A lysine at the end of a strand, just before a short loop, is the most distinctive residue of this site: a positive charge among largely nonpolar and small polar neighbours. It belongs to the target, a DUF5666 domain-containing protein from Pigmentiphaga litoralis, and the binder is a 120-residue nanobody. Nobody has measured binding here, so every structure and outcome below is a computed prediction.

Target sequence: MTALSLAVLCSLAVAHGDWPAQHGGIMNEGGETSFELIQKGKATTVCLSDHGKPIATRGATGTLQVTRAGKETRHDIKAVANGNCLAASGAVMALRAGDTALARVEQADGSVVIGRFAVR

Starting nanobody: QVQLQESGGGLVQAGGSLRLSCAASGSISSKFDFGWYRQAPGKEREQVAGILSFGVTFYADSVKGRFTISRDNDTVYLQMNSLKPEDTAVYYCAADRGQGVNLGYDYDYWGQGTQVTVSS

A model of the two together, with the target as the first chain:
Amino acid sequence: MTALSLAVLCSLAVAHGDWPAQHGGIMNEGGETSFELIQKGKATTVCLSDHGKPIATRGATGTLQVTRAGKETRHDIKAVANGNCLAASGAVMALRAGDTALARVEQADGSVVIGRFAVR
Amino acid sequence: QVQLQESGGGLVQAGGSLRLSCAASGSISSKFDFGWYRQAPGKEREQVAGILSFGVTFYADSVKGRFTISRDNDTVYLQMNSLKPEDTAVYYCAADRGQGVNLGYDYDYWGQGTQVTVSS
Repeated sequence: MTALSLAVLCSLAVAHGDWPAQHGGIMNEGGETSFELIQKGKATTVCLSDHGKPIATRGATGTLQVTRAGKETRHDIKAVANGNCLAASGAVMALRAGDTALARVEQADGSVVIGRFAVR
Repeated sequence: QVQLQESGGGLVQAGGSLRLSCAASGSISSKFDFGWYRQAPGKEREQVAGILSFGVTFYADSVKGRFTISRDNDTVYLQMNSLKPEDTAVYYCAADRGQGVNLGYDYDYWGQGTQVTVSS
């Protein structure tokens, strides 16, 4: 009597937000597209990737919403030429533990991707 | 380690142009961020421009529209147009390995500086 074990083909889903930061920024939580949020000098930048591969952002626009203690501040972001990043046109407050951010990016083809950040 | 050598400074009349160069050598890589700083006598050093390893640039308000930072491999440039007497200063190139969300301007490596003098 051969007991055939129920071998369950377990697909281990790896969340896209598990990819490591490439510029020392913070990575989004959850979602299919990886977002990296970087602040250095006077620049605040969001960079997009899929499974470690840069996603071109030529012609993309979007917004970065920062929330601190329930107060929301919204900033326009715009593609940096020839890359996978969008930069804020104006100053964004320095993020600290407890802040959250939401990046909403509209690609040139009209598709929209959203990245959520929790600053720790 | 990394060494930075500025060149291209000099005396120029107001309204004129100069192009500064910063040659980086040693343990440099494409991951480095660069900045240009200036210091006039009796004043604190200020950052006038920065370029991040992923191509984002930023400028002090006092030079926006007149100065352009760029990078070609291990050389960083500062194109300075429409120069004013208040641009008179020693200009320094600075660099670091582009890590973290550190919002400071505390770069690890500094050049010796090049004098820019703008006469009226």

Numbering runs sequentially along each chain, without an antibody scheme. The lysine is target Lys40, and at the start it forms salt bridges with the binder's Asp33 (CDR1) and Asp96 (CDR3). CDR2 supplies hydrophobic side chains, while CDR3 runs along the target's Gly24 and Gly25. Each trial mutates the current lead, initially this starting design.

In the first trial, Phe54Ile with Gly55Val appears to impair predicted binding severely. In CDR2, Phe54 lies against target His23, Ile38, Thr45 and Cys47, while Gly55 has no steady partner, and the double mutant cannot be placed reliably. Losing the ring could be responsible, as could putting a branched residue where the loop may need glycine's flexibility.

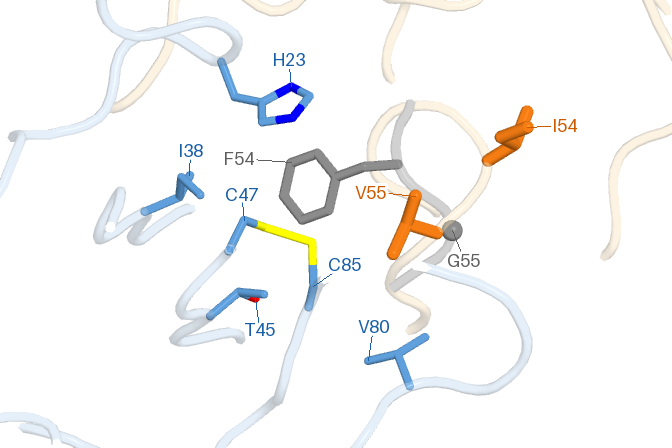
Phe54Ile and Gly55Val laid onto the earlier pose near target His23, Ile38, Thr45 and Cys47, with old side chains gray, new ones orange and target residues blue. These views use one predicted model apiece and draw its polar contacts as dashes; some don't hold up in repeat predictions, and the text doesn't count them.

Carrying Lys31Thr and Val101Ile, the nanobody is predicted to bind about as well as the current lead. CDR1 position 31 loses a glancing contact with target Gln22. In CDR3, the larger Ile101 keeps target Gly25 and reaches Ile26, Ile38 and Gln39, but drops the backbone hydrogen bond to Gly24. These changes may cancel, and neither mutation is kept.

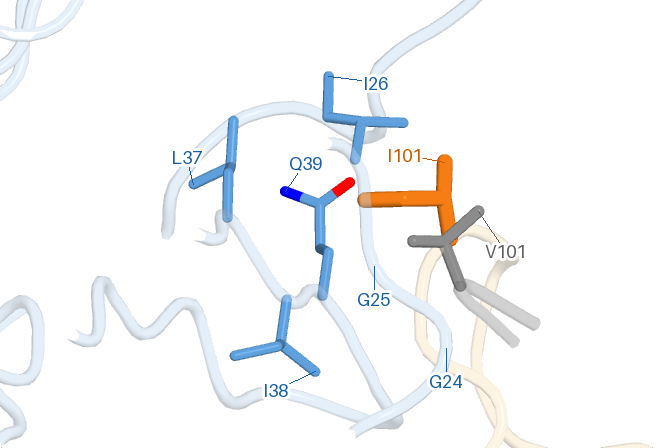
Val101Ile with target Gly24, Gly25, Ile26, Ile38 and Gln39.

Tyr105Gly seems favorable to predicted binding, and it joins the lead. This CDR3 tyrosine rests on target Gly41, which the new glycine only grazes. Elsewhere, binder Gln47 gains a hydrogen bond to the backbone of target Lys42 and binder Leu103 reaches target Leu95, although a few other contacts go. Removing the ring may let the nanobody settle differently.

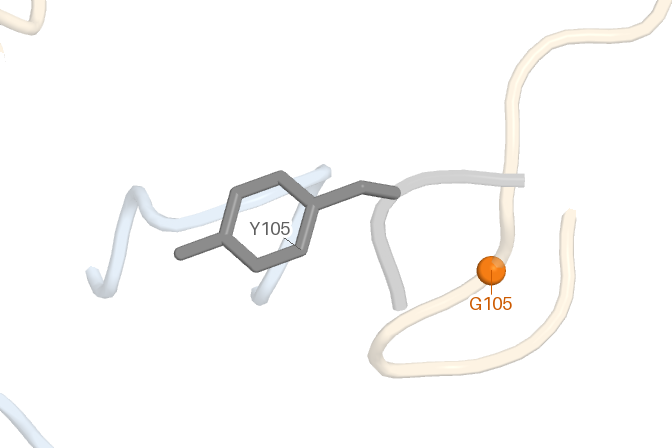
Tyr105Gly, with the old binder laid onto the new pose.

In the presence of Gly98Ser, modelled binding appears diminished. Gly98, in CDR3, brushes target His23, Gly24 and Lys40, whereas serine brushes only His23. The hydrogen bond from binder Gln47 also disappears, so perhaps the added side chain nudges the loop without gaining a partner.

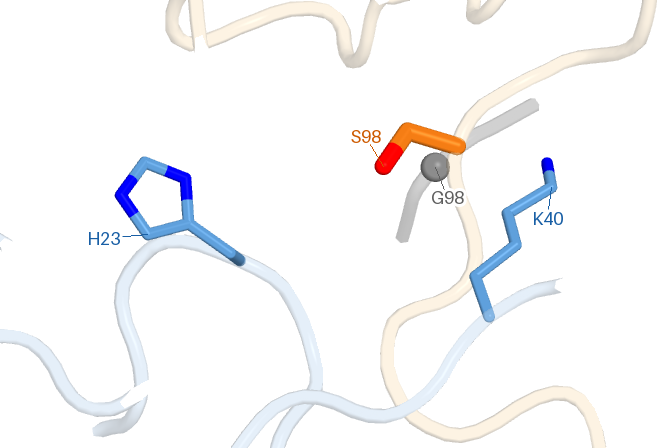
Gly98Ser with target His23 and Lys40.

According to the prediction, the Leu103Ser variant binds worse than the current lead. The CDR3 leucine nestles against target Leu95 and Val119. Serine makes a backbone hydrogen bond with target Gln39 instead, but that apparently does not repay the loss of hydrophobic contact, and binder Gln47 again loses its bond.

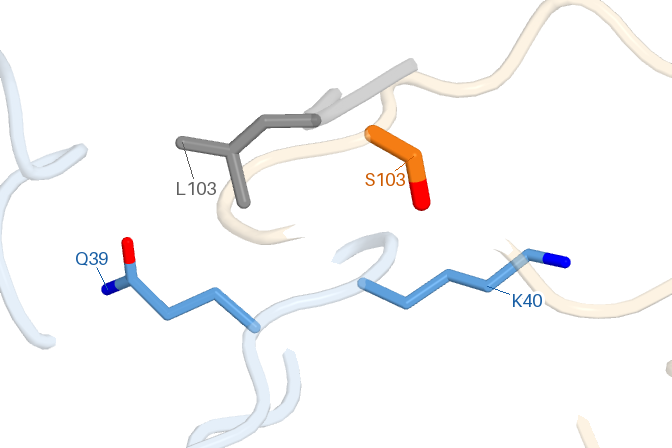
Leu103Ser near target Gln39 and Lys40, with the old binder laid onto the new pose.

Phe54Tyr appears to leave predicted binding essentially unchanged. The ring still covers target His23 and Ile38 and now also meets Thr45. The pose shifts, bringing binder Phe58 onto target Lys40 and Gly41 while binder Gln47 loses its bond. The hydroxyl seems tolerated without adding anything, so phenylalanine stays.

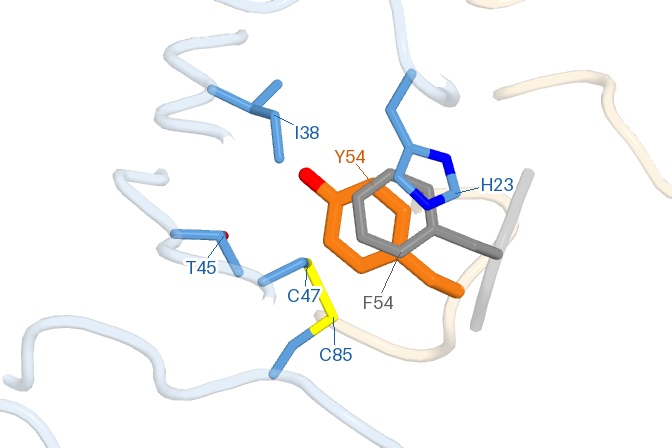
Phe54Tyr with target His23, Ile38 and Thr45.

With Asp33Gly, the nanobody is probably a far weaker binder than the current lead in the model. Asp33 sits against target Lys40 and pairs with its charge. Glycine can do neither, and no dependable pose emerges.

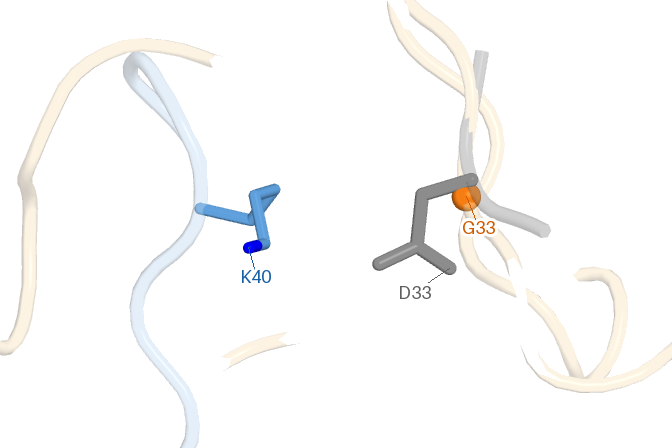
Asp33Gly with target Lys40.

Asp33Pro seems highly unfavorable to predicted binding. It removes the same salt bridge, and again the complex cannot be modelled with confidence. Both replacements lack the carboxylate, which suggests that it matters, though glycine and proline can each also disturb the backbone.

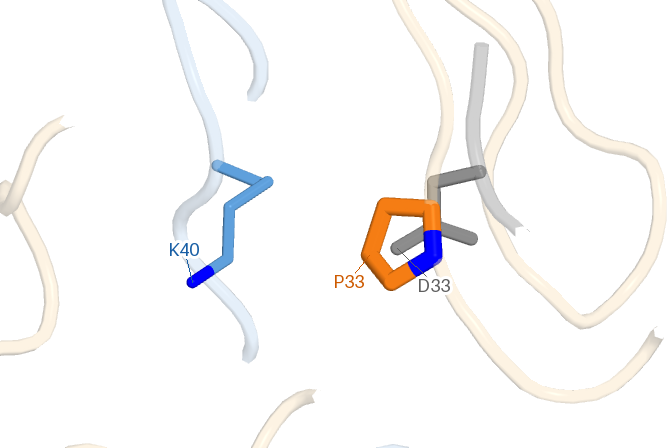
Asp33Pro with target Lys40.

In the presence of Phe58Thr and Asp96Pro, computed binding appears greatly diminished. Phe58, in CDR2, leans on target Lys42 and Ala43, and Asp96 is the other acidic partner of target Lys40. No reliable pose remains, and with a ring and a charge removed together, the blame cannot be divided.

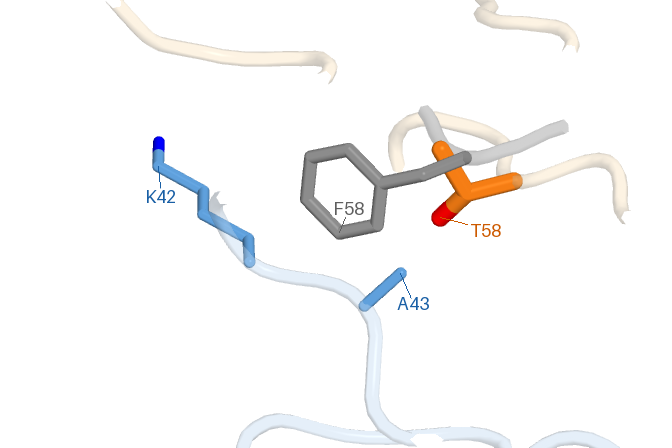
Phe58Thr with target Lys42 and Ala43.

The Leu52Phe variant is predicted to bind better than the current lead, and replaces it. Leucine at this CDR2 position meets only target Lys40, while phenylalanine spans Ile38, Lys40 and Ala43. A broad ring plausibly suits this surface, including the lysine's nonpolar stem. Binder Gln47 and Gly100 also gain hydrogen bonds to the backbone of target Lys40 and Gln39, respectively.

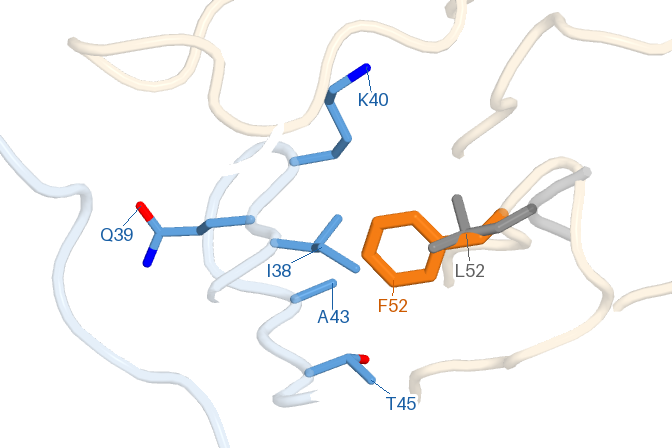
Leu52Phe with target Ile38, Lys40 and Ala43.

Phe58Ile appears to impair predicted binding sharply. The ring now lies over target Ala43 and Ala91, and with isoleucine there is no trustworthy placement. Against such small residues, a flat ring probably fits better than a branched chain.

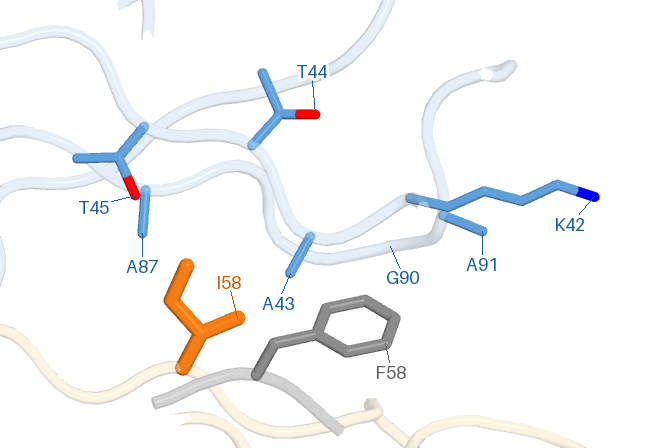
Phe58Ile with target Ala43, Gly90 and Ala91.

Carrying Phe52Thr, the nanobody is expected to be a much weaker binder than the current lead. The ring across target Ile38, Lys40 and Ala43 is gone, and the pose becomes uncertain. The order of phenylalanine, then leucine, then threonine suggests that this position rewards hydrophobic area.

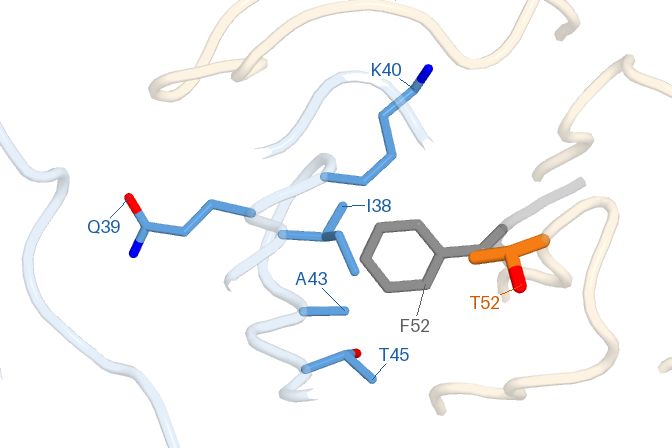
Phe52Thr with target Ile38, Lys40 and Ala43.

Gly98Ser together with Asp108Ala seems favorable to predicted binding, and both are carried forward. Ser98 only skims target His23 and Gly24, and CDR3 position 108 has no steady partner before or after. Binder Leu103 gains target Ile26 and Leu37. Around target Lys40, binder Asp96 gains contact, while Phe52 and Gln47 lose theirs and Asp33 loses its salt bridge. Serine alone was unfavorable in an earlier lead, but the background has changed, so neither mutation can take the credit.

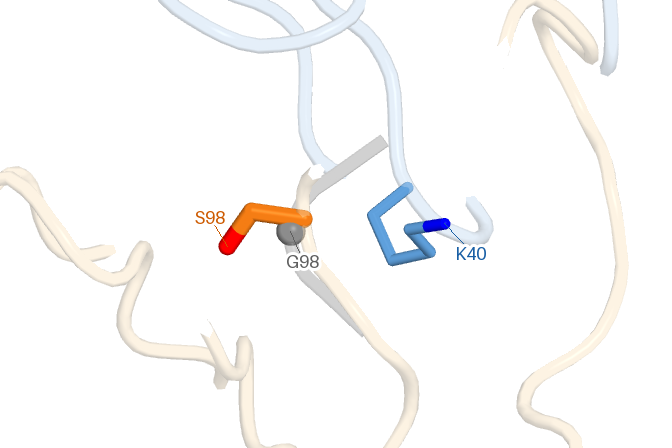
Gly98Ser with target Lys40.

With Phe58Ile placed in this newer lead, modelled binding appears diminished. A pose survives this time: isoleucine keeps target Ala43 but exchanges Gly90 and Ala91 for Thr44 and Ala87. Binder Lys64 also loses its hydrogen bond to the backbone of target Ser89. The ring seems to be what holds this part of the nanobody against that loop.

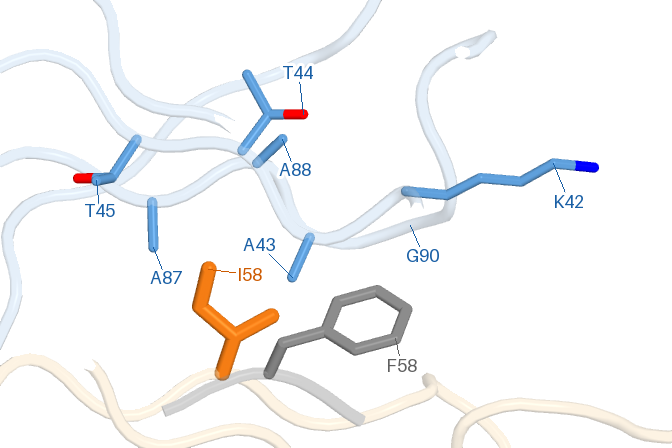
Phe58Ile with target Ala43, Thr44, Ala87 and Gly90.

According to the prediction, the Gly105Arg variant binds much like the current lead. Glycine just brushes target Lys40 and Gly41. Arginine forms a hydrogen bond with Gly41, though only through its backbone, and binder Asp33 regains its salt bridge. These additions bring no clear benefit, and glycine stays.

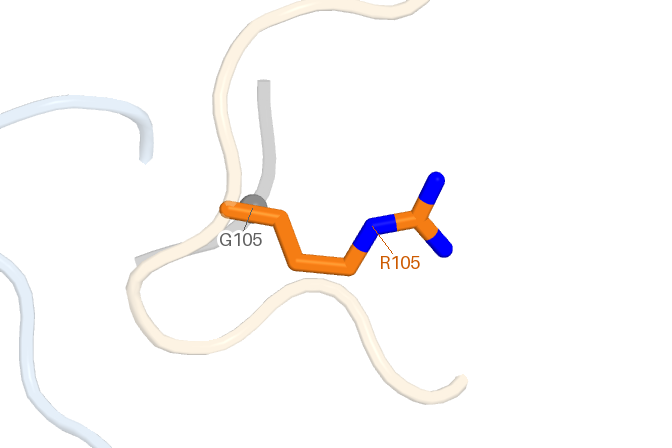
Gly105Arg in the binder's CDR3.

Phe54Ile with Tyr59Ser appears to impair predicted binding. Isoleucine still meets target His23 and Ile38, and CDR2 position 59 grazes target Ser89 either way, but binder Leu103 slips off target Leu37 and Ile38. The surviving pose hints that Gly55Val contributed to the first trial's result, although the backgrounds differ and Phe54Ile is never tested alone.

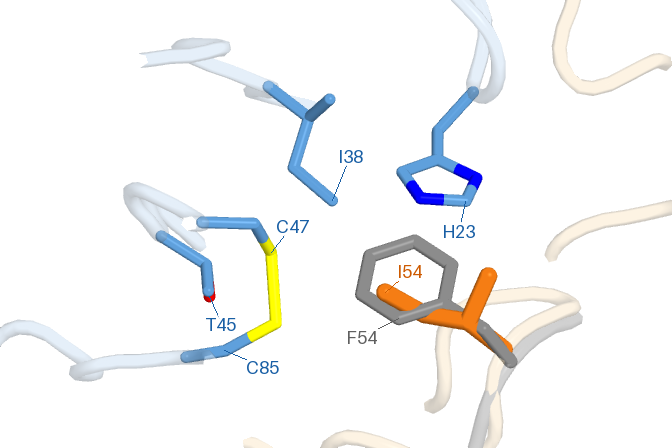
Phe54Ile with target His23, Ile38, Thr45 and Cys47.

Carrying Gly100Arg, the nanobody is predicted to be a stronger binder than the current lead, and takes its place. This CDR3 arginine makes only light contact with target Gly24 and Lys40, which does little to explain the gain. The effect may be indirect: binder Asp33 recovers its salt bridge, Phe52 returns to target Lys40 and Phe54 reaches target Cys47, though binder Asp96 and Leu103 each give up a contact.

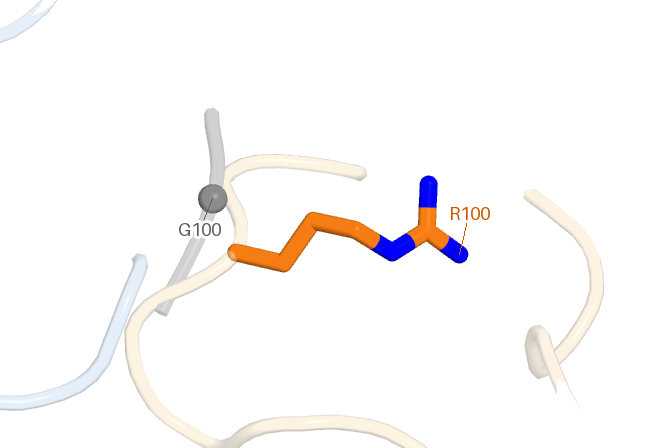
Gly100Arg in the binder's CDR3.

Gly105Arg, placed in this lead, seems unfavorable to predicted binding. Both residues merely graze target Gly41, and binder Ser98 gains a hydrogen bond with target Lys40, so the contacts do not explain the decline. More positive charge near that lysine might be unwelcome now that Arg100 is present.

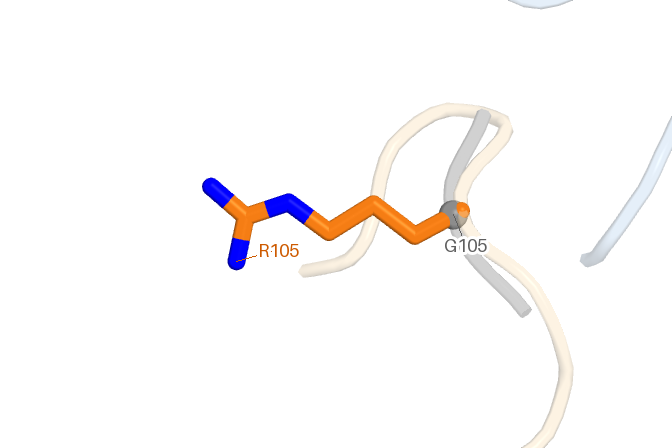
Gly105Arg in the CDR3 that carries Arg100.

The best design overall carries Leu52Phe, Gly98Ser, Gly100Arg, Tyr105Gly and Asp108Ala. It is predicted to bind far better than the start, with a confidently modelled interface.

Final nanobody: QVQLQESGGGLVQAGGSLRLSCAASGSISSKFDFGWYRQAPGKEREQVAGIFSFGVTFYADSVKGRFTISRDNDTVYLQMNSLKPEDTAVYYCAADRSQRVNLGGDYAYWGQGTQVTVSS

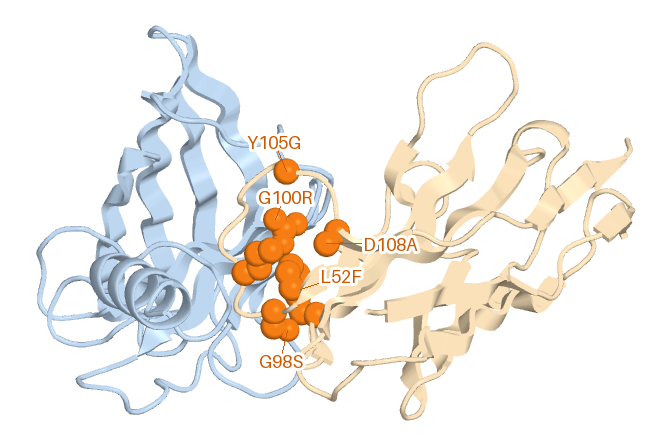
The final complex, with the target pale blue, the binder pale orange and side chains that differ from the start shown as orange spheres.

The predictions favor a binder built around target Lys40. In the final model, binder Asp33 pairs with its charge, Phe52 and Tyr107 lie against it, and Gln47 hydrogen bonds to its backbone. They also favor aromatic rings in CDR2: phenylalanine at 52 over target Ile38 and Ala43, phenylalanine or tyrosine at 54 beside target His23, and phenylalanine at 58 over target Ala43, Gly90 and Ala91. In CDR3, they favor a hydrophobic residue at 103, where leucine ends up against target Gly25, Ile26 and Leu95, along with glycine at 105 and, for less obvious reasons, arginine at 100.

What they disfavor is replacing Asp33 with glycine or proline, trading the CDR2 rings for smaller branched side chains, or putting a small polar residue at 103. Bulk at 105 brings no predicted benefit, and changes at 98 and 105 are best judged afresh in each new lead, because their outcomes vary with the surrounding sequence.